# An antibody Fv against a Pseudomonas response regulator

The target comes from a Pseudomonas response regulator, a protein described as having CheY-like receiver, AAA-type ATPase and DNA-binding domains, and the sequence here may cover just one of them. The site is largely helical, with hydrophobic side chains lying beside acidic ones.

Target: MDQPTNAPSTLPRALVVEDEDIVRELVALVLEDLGVETVITKSADEGLAEFEKDPGAWDLVVTDVMTPGRRNGHDLAWAVAQARPELKIIVLSGYPRNPAKRYPDTATYLVKPWSIPQLQRLVNTAVRRSSGDRSVFPEGAGRFE

Starting Fv: VH: DVQLQESGPGLVKPSQSLSLTCSVTGYSITSRYRWNWIRQFPGNKLEWMGYIKYGGKTSYNPSLKNRVSITRDTSKNQFFLKLNSVTAEDTARYYCTRSRISSSYWGQGTLVTVSA VL: DIVMTQSQKFMSTSVGDRVSITCKASQNVMDLVAWYQQKPGQSPKLLIYSASQRYTGVPDRFTGSGSGTDFTLTINNMKSEDLADYFCQQMSKYTSTFGAGTKLELK

A model of the two together, with the target as the first chain:
């Protein structure tokens, strides 16, 4: 059997919050390369609104700390952790975590400057696509016999 | 493994259109990769011409934007290059490739000469 | 348009040497740089991706370094089979450009 689309052809799905063009493009490229579908927003306010449309639709959240608007990435991370306590969150930060503050247990902070391999490793861990870390292609029938 | 094979006329007259086919085996062109055309001029300079993505969207080298188009036929697992209004300066070896950040597969390339 | 400049078109070298080939981007491209090797009569082959990551099967004498605008491919203990053209490439979400290439020749 070649299951026609019975197994989900849907890939892991990530919400991305990043207002800086170069960083946004890089995050999107890394996620695309790893077979992760992305929804991209440019502020934590927009990100939260998008998240709340269907909180169960997400496998990963990637957010910058500093974004325009009322909320920042820390606020988003807490809101996501409250609604989805199992959902992994990667926070892109210009500063190390402040030891005097609390952060959601599901949030991993990646301090700028970061590299493509660092982000790839965090994303792979968060989405757990396959044993052995072999890349998983988005098409259910990408390989021909 | 994926294999890419370029085909098409090796000789094209100036002012005509150059049309090439990339036939892909071992992998679907709808899988999540970029499917590119790249050419190599005499003297070995490489020029990326454009891609078509797994979802059908295209992007082109701005220096070629008005002359180049890339299309596909997913039922035949092929994608195509069309380059309009060619001149002798378009003489090159044309490659089709499949790419991601972490991988790049190239066909053998096909030589296209533009000559009267 | 992002220009990738390989300032040395030719480099003379000897077996056993350490060789460094440079590539400069006209603007910040972060780590989105690849290096390719092309031998006569062959298609280019990926050596390095993400500035510093060796592609599968590439010997560890090939190392890539740099980020932002300045990138280097280093070949330690150069071997005769390493005589080839070397190209850097930047890739972005929408475009890609190559350096003009550096040809390694025997001294």
């Amino acid at each position: 059997m070649d299951q026609p689309t019975n197994a989900p052809s849907t890939l892991p799905r990530a919400l991305v919050v990043e207002d800086e063009d170069i960083v946004r493009e890089l995050v999107a490229l890394v996620l695309e390369d790893l077979g992760v579908e992305t929804v991209i927003t440019k502020s934590a306010d927009e990100g939260l609104a998008e998240f709340e449309k269907d909180p169960g639709a997400w496998d990963l959240v990637v957010t910058d700390v500093m974004t325009p608007g009322r909320r920042n990435g820390h606020d988003l991370a807490w809101a996501v952790a409250q609604a989805r306590p199992e959902l992994k969150i990667i926070v892109l930060s210009g500063y190390p975590r402040n030891p005097a503050k609390r952060y959601p247990d599901t949030a991993t902070y990646l301090v700028k400057p970061w590299s493509i391999p660092q982000l790839q490793r965090l994303v792979n861990t968060a989405v757990r696509r396959s044993s052995g870390d072999r890349s998983v292609f988005p098409e259910g029938a990408g390989r021909f016999e | 493994d994926v294999q890419l094979q370029e085909s098409g006329p090796g000789l094209v007259k100036p002012s005509q259109s150059l049309s090439l086919t990339c036939s892909v085996t071992g992998y679907s062109i709808t899988s999540r990769y970029r499917w590119n055309w790249i050419r190599q001029f005499p003297g070995n300079k490489l020029e990326w011409m454009g891609y078509i993505k797994y979802g059908g969207k295209t992007s082109y080298n701005p220096s070629l934007k008005n002359r180049v188009s890339i299309t596909r036929d997913t039922s035949k697992n092929q994608f195509f290059l069309k380059l309009n209004s060619v001149t002798a300066e378009d003489t090159a070896r044309y490659y089709c490739t499949r790419s991601r950040i972490s991988s790049s597969y190239w066909g053998q390339g096909t030589l296209v000469t533009v000559s009267a | 348009d992002i220009v990738m400049t390989q300032s040395q078109k030719f480099m003379s070298t000897s077996v056993g040497d350490r060789v460094s080939i440079t590539c400069k981007a006209s603007q910040n491209v972060m780590d989105l740089v690849a290096w390719y090797q092309q031998k006569p009569g062959q298609s280019p082959k990926l050596l390095i991706y993400s500035a510093s990551q060796r592609y599968t099967g590439v010997p560890d004498r090939f190392t890539g370094s740099g980020s932002g605008t300045d990138f280097t491919l280093t070949i330690n203990n150069m071997k005769s089979e390493d005589l080839a053209d070397y190209f850097c490439q930047q890739m972005s979400k929408y475009t890609s450009t190559f350096g003009a290439g550096t040809k390694l020749e025997l001294k």

All structures and binding outcomes here are computed, and none is measured. Numbering runs sequentially along each chain, without an antibody numbering scheme. Binder residues always carry VH or VL, and unlabelled residues belong to the target.

At the start, the VL loops lie against I22, E25, L26, I116 and P117. CDR-H3 meets L29, V30 and D33, while VH R34 and VH K53 form salt bridges with E32. Each design modifies the best one so far, called the working design.

## The light- and heavy-chain loops on the helical face

With VL D31->E and VL L32->Q, both in CDR-L1, the interface is predicted to bind far worse. In the starting design, VL D31 hydrogen-bonds to the backbone of I116, and VL L32 rests against L26 and I116. The variant cannot be placed reliably, so its contacts are unknown. A longer acid might overshoot the backbone, and a polar amide might suit the hydrophobic patch poorly, but the pair leaves these effects entangled.

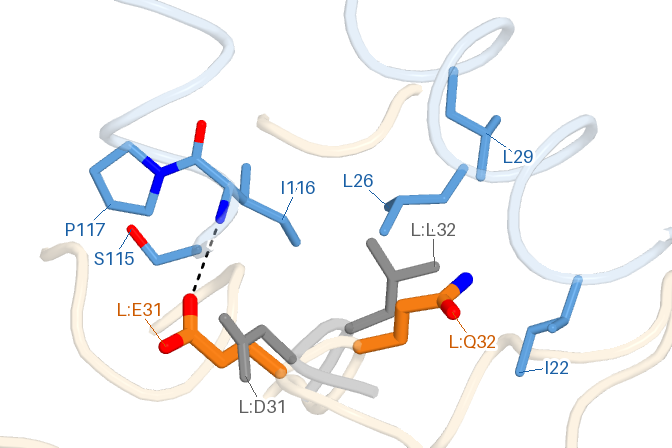
VL D31->E and VL L32->Q near L26 and I116, with old side chains gray, new ones orange and target residues blue. The close-ups each come from a single predicted structure, whose polar contacts are dashed; the discussion ignores those that don't recur across predictions.

If VH Y33->R and VH I101->V are engineered in, the target is expected to find the Fv a looser partner. VH Y33, in CDR-H1, has no lasting target contact, whereas VH I101, in CDR-H3, lies against L29, V30 and D33. No dependable pose emerges. Valine may fill that surface less well, or the arginine may disturb its own loop.

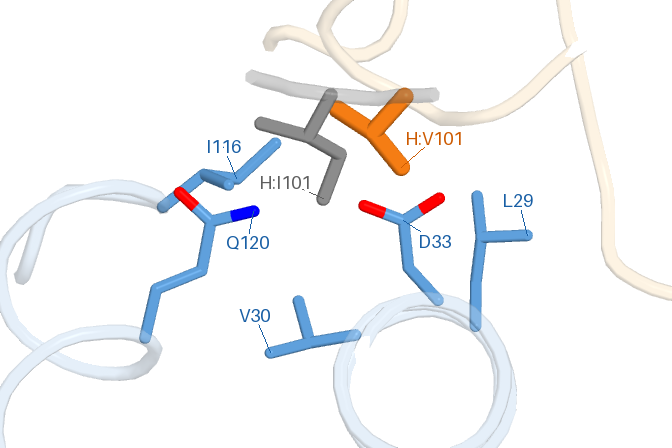
VH I101->V beside L29, V30 and D33.

For the VH R100->M variant, in CDR-H3, the predicted affinity holds roughly steady. Methionine still touches D33 but cannot make arginine's hydrogen bond to its backbone. The pose shifts, and the target's tail residues G142 and F144 trade CDR-H1 contacts for VL ones. The hydrogen bond therefore looks dispensable, or compensated, and the change is not kept.

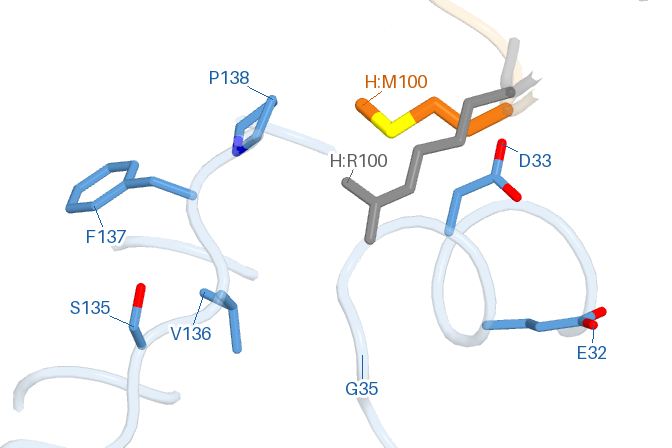
VH R100->M near E32 and D33.

Together, VH R34->I and VL S92->H appear highly detrimental to predicted binding. VH R34, in CDR-H1, pairs with E32, while VL S92, in CDR-L3, only grazes E25 and L29. The new complex is too uncertain to read. Isoleucine cannot form the salt bridge and histidine needs more room than serine, so either could be responsible.

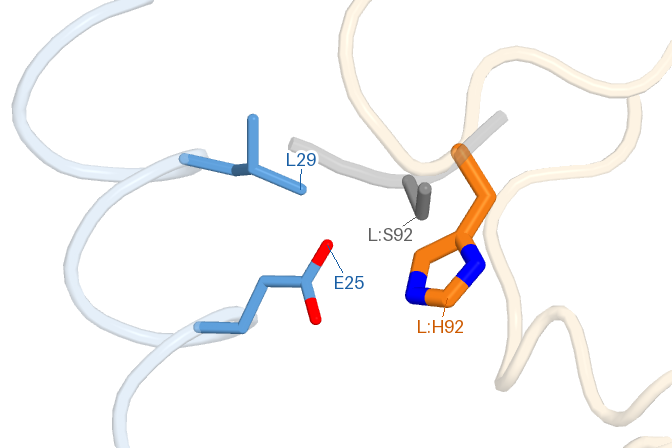
VL S92->H beside E25 and L29.

If VL S50->D and VL S92->T were made, binding would be expected to suffer severely. VL S50, in CDR-L2, sits against I116, and VL S92 lies at the edge of E25 and L29. Again the model settles on no trustworthy arrangement. A charge beside I116 is a plausible cost, though the branched threonine may also contribute.

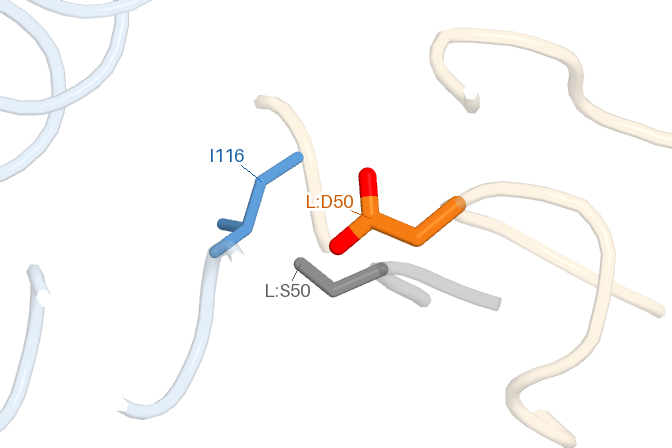
VL S50->D next to I116.

When VL L32->R is introduced alone, predicted binding declines. Leucine's contacts with L26 and I116 give way to an uncertain pose. Although the site has acidic residues, this position faces hydrophobic ones, which probably accommodate a long, charged side chain poorly. The starting Fv remains the working design.

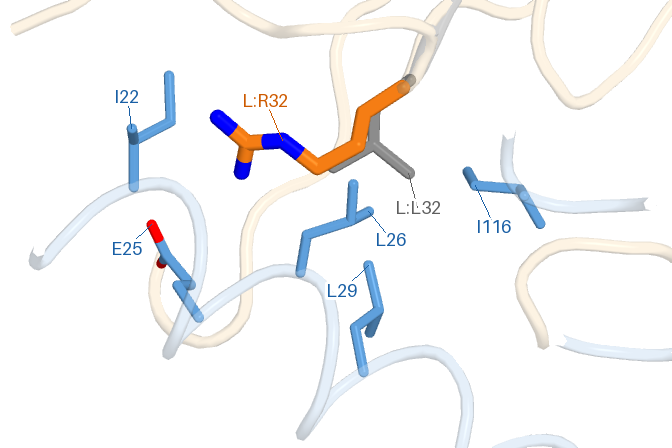
VL L32->R among I22, E25, L26, L29 and I116.

## CDR-H3, D33 and the light-chain rim

With VH S102->G, in CDR-H3, the interface is predicted to bind better. Serine's hydrogen bond to D33 disappears, and glycine makes no stable contact. However, the pose shifts and VH R34 gains a salt bridge with D33, while VH S28 and VH N77 release the target's tail. The benefit may come from this rearrangement more than from glycine itself. This becomes the working design.

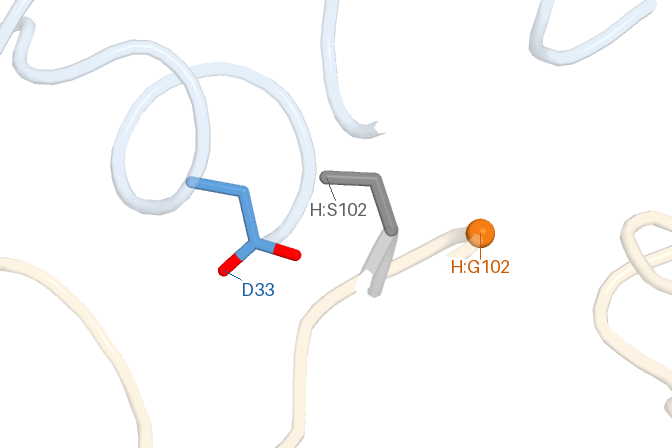
VH S102->G beside D33.

Once VH I101->L and VL S92->G are added, the target is expected to find the Fv a tighter partner. In the working design, VH I101 touches L29, V30 and I116, and its backbone hydrogen-bonds to D33. Leucine keeps the hydrophobic contacts and lies against D33 without that bond. VL G92 brushes D21, I22 and E25, where serine brushed E25 and L29.

The pose moves again. VH D1 pairs with R143, and VH Y27 and VH R32 hydrogen-bond to the backbones of E139 and V36, respectively. Meanwhile, D33 loses its salt bridge with VH R34 and its backbone bond with VH R100, and VL Q53 leaves P117. Leucine's shape or the room freed by glycine could explain the gain, and both changes are carried forward.

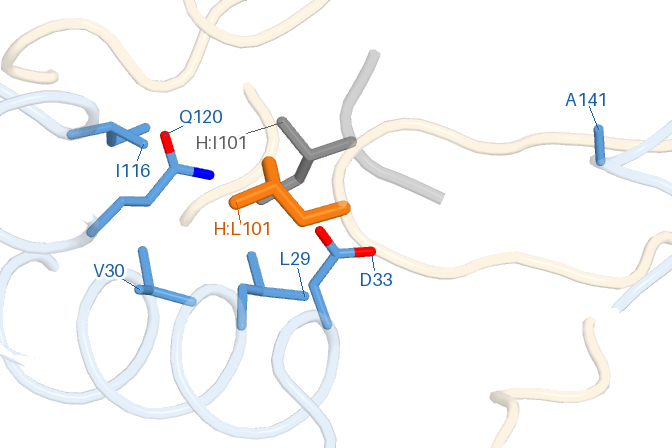
VH I101->L against L29, V30, D33 and I116.

For the variant with VH G102->S and VL V29->L, the predicted affinity improves. The restored serine hydrogen-bonds to D33 through both its side chain and its backbone, although the salt bridges from VH D1 to R143 and VH R100 to D33 are lost. VL L29, in CDR-L1, only skims I22, as valine did. Since removing this serine helped earlier, its value may depend on the surrounding pose, or the VL change may supply the gain. Both enter the working design.

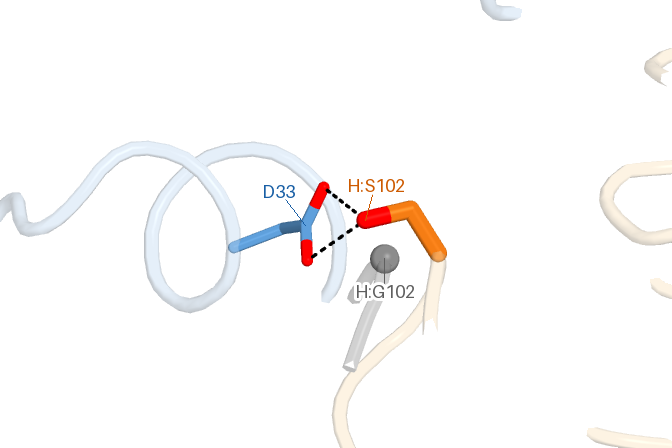
VH G102->S beside D33.

## CDR-H1 and the target's tail

VH Y27->R appears essentially inconsequential for predicted binding. Tyrosine by now has only a glancing contact with E139, and arginine finds no steady partner as the pose shifts. An opposite charge nearby evidently does not guarantee a salt bridge. The working design keeps its tyrosine.

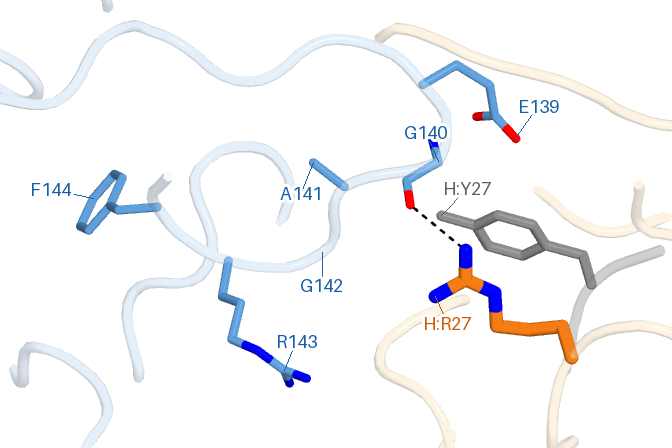
VH Y27->R near the target stretch from E139 to F144.

If VH G26->W were made, modelled binding would be about the same. Glycine has no regular contact, whereas tryptophan forms a backbone-to-backbone hydrogen bond with F144. VH Y27, VH R32 and VH Y33 also pick up G140, F137 and E139, respectively. These extra contacts bring no clear benefit, perhaps because the tail is mobile and costly to hold still. The change is left behind.

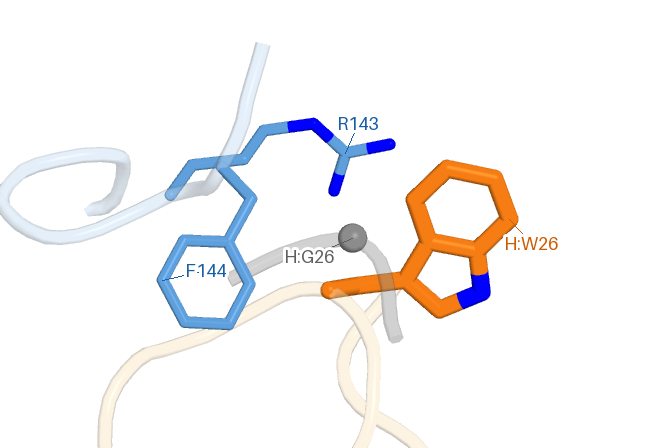
VH G26->W near R143 and F144.

## The surface around L26 and I116

When VH L101->R and VL M30->I are introduced, predicted binding declines sharply. VH L101 covers L29, V30, D33 and I116, while VL M30, in CDR-L1, reaches V23, L26 and W114. The variant has no reliable pose. Arginine would bring charge into a mostly hydrophobic contact, and isoleucine lacks methionine's flexible reach, but neither is tested alone.

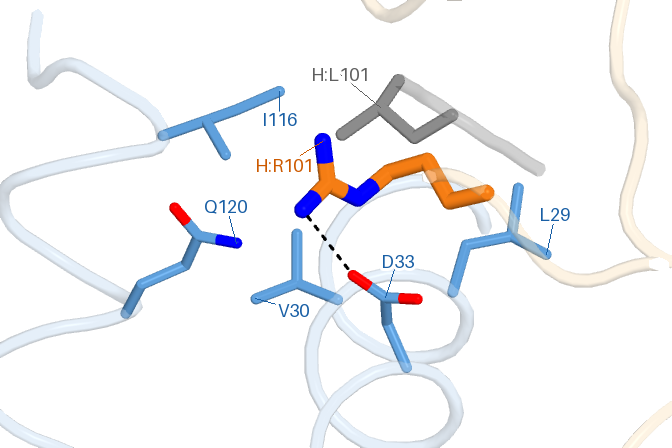
VH L101->R among L29, V30, D33 and I116.

With VL L29->I and VL S50->I, the interface is predicted to bind worse. VL I29 loses the faint contact with I22, while VL I50 touches P117 as well as I116, and the VH L101 backbone gains a hydrogen bond to D33. The contacts do not readily explain the decline, and the pair is dropped.

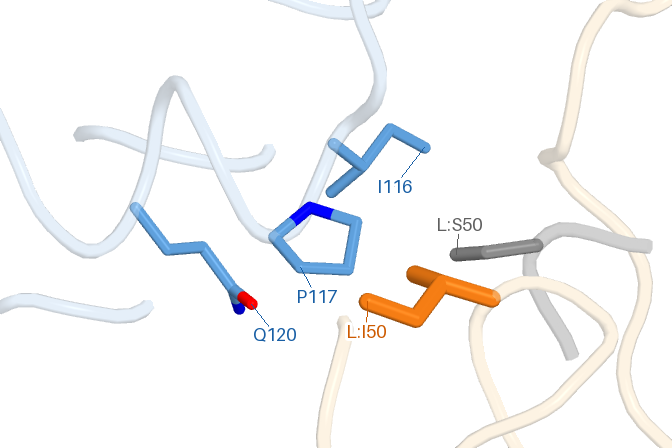
VL S50->I beside I116, P117 and Q120.

If VL L29->D and VL L32->I are engineered in, the target is expected to find the Fv a much looser partner. VL D29 makes no steady contact in place of leucine's light touch on I22, and VL I32 keeps L26 but loses I116. In the shifted pose, VL D31 also lets go of I116, and VH L101 leaves L29. A new backbone bond from VH L101 to D33 and a contact between VL K93 and E25 apparently cannot compensate. Either change might have reshaped CDR-L1.

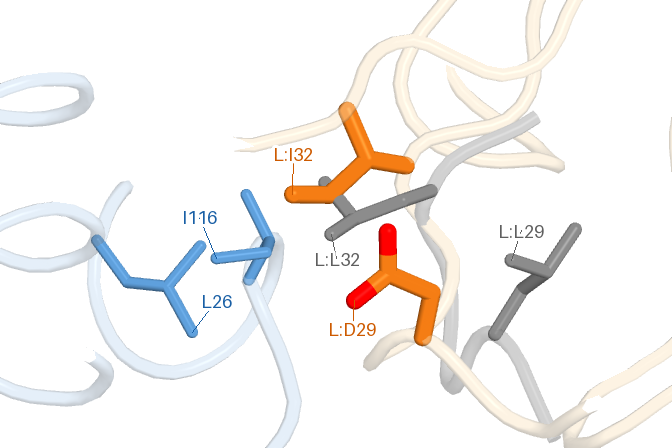
VL L29->D and VL L32->I with L26 and I116, showing the old binder laid onto the new pose.

For the VL S50->K variant, the predicted affinity falls steeply. Lysine still touches I116, as serine does, but the pose shifts. VL D31 loses its hydrogen bond to the I116 backbone, VL M30 leaves W114, and VH R34 no longer lies against E32. Together with the aspartate and isoleucine designs, this suggests that the position has little room for anything larger than serine.

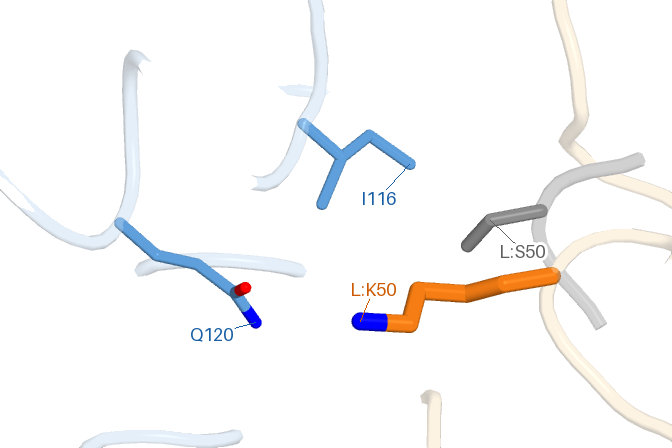
VL S50->K near I116 and Q120.

VL L32->E appears strongly detrimental to predicted binding. Leucine spans L26 and I116, while the glutamate variant yields no credible pose. With arginine also unfavorable here, the likely problem is charge of either sign against a hydrophobic patch, perhaps made worse for glutamate by the site's own acids.

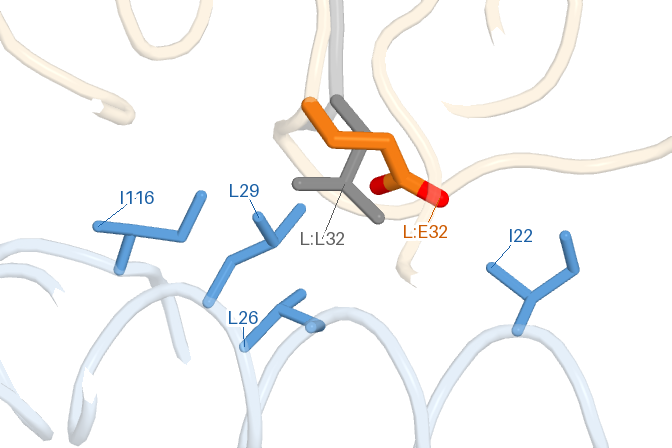
VL L32->E near I22, L26, L29 and I116, with the variant laid onto the earlier design's pose.

## What this target wants from a binder

The best design overall carries VH I101->L, VL V29->L and VL S92->G, with VH S102 back to its original identity. It is predicted to bind far better than the start, and its interface is modelled with confidence.

Final Fv: VH: DVQLQESGPGLVKPSQSLSLTCSVTGYSITSRYRWNWIRQFPGNKLEWMGYIKYGGKTSYNPSLKNRVSITRDTSKNQFFLKLNSVTAEDTARYYCTRSRLSSSYWGQGTLVTVSA VL: DIVMTQSQKFMSTSVGDRVSITCKASQNLMDLVAWYQQKPGQSPKLLIYSASQRYTGVPDRFTGSGSGTDFTLTINNMKSEDLADYFCQQMGKYTSTFGAGTKLELK

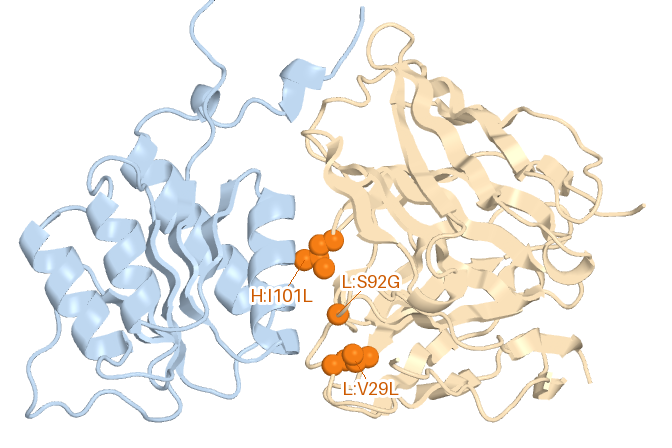
The whole final complex, with the target pale blue, the binder pale orange and side chains that differ from the start as orange spheres.

The predictions favor a hydrophobic center, with VL L32 on L26 and I116, VH L101 on L29, V30 and I116, and VL M30 on V23, L26 and W114. The evidence is most direct for VL L32, where single changes isolate the effect. Beside this center they favor small side chains, serine at VL 50 and, less certainly, glycine at VL 92.

Around the center, the favored design meets acids with bases. VH R34 pairs with E25 and E32, VH K53 with E32, and VL K93 with D21. Hydrogen bonds run from VL D31 to the I116 backbone, from VL Q53 to Q120, and from VH S102 to D33, although the worth of that serine seems to depend on context.

The predictions argue against charge at VL 32 and, from a paired change, at VH 101. They also discourage larger side chains at VL 50 and shifts that loosen the hold on I116, and they offer little reward for extra contacts with the target's tail.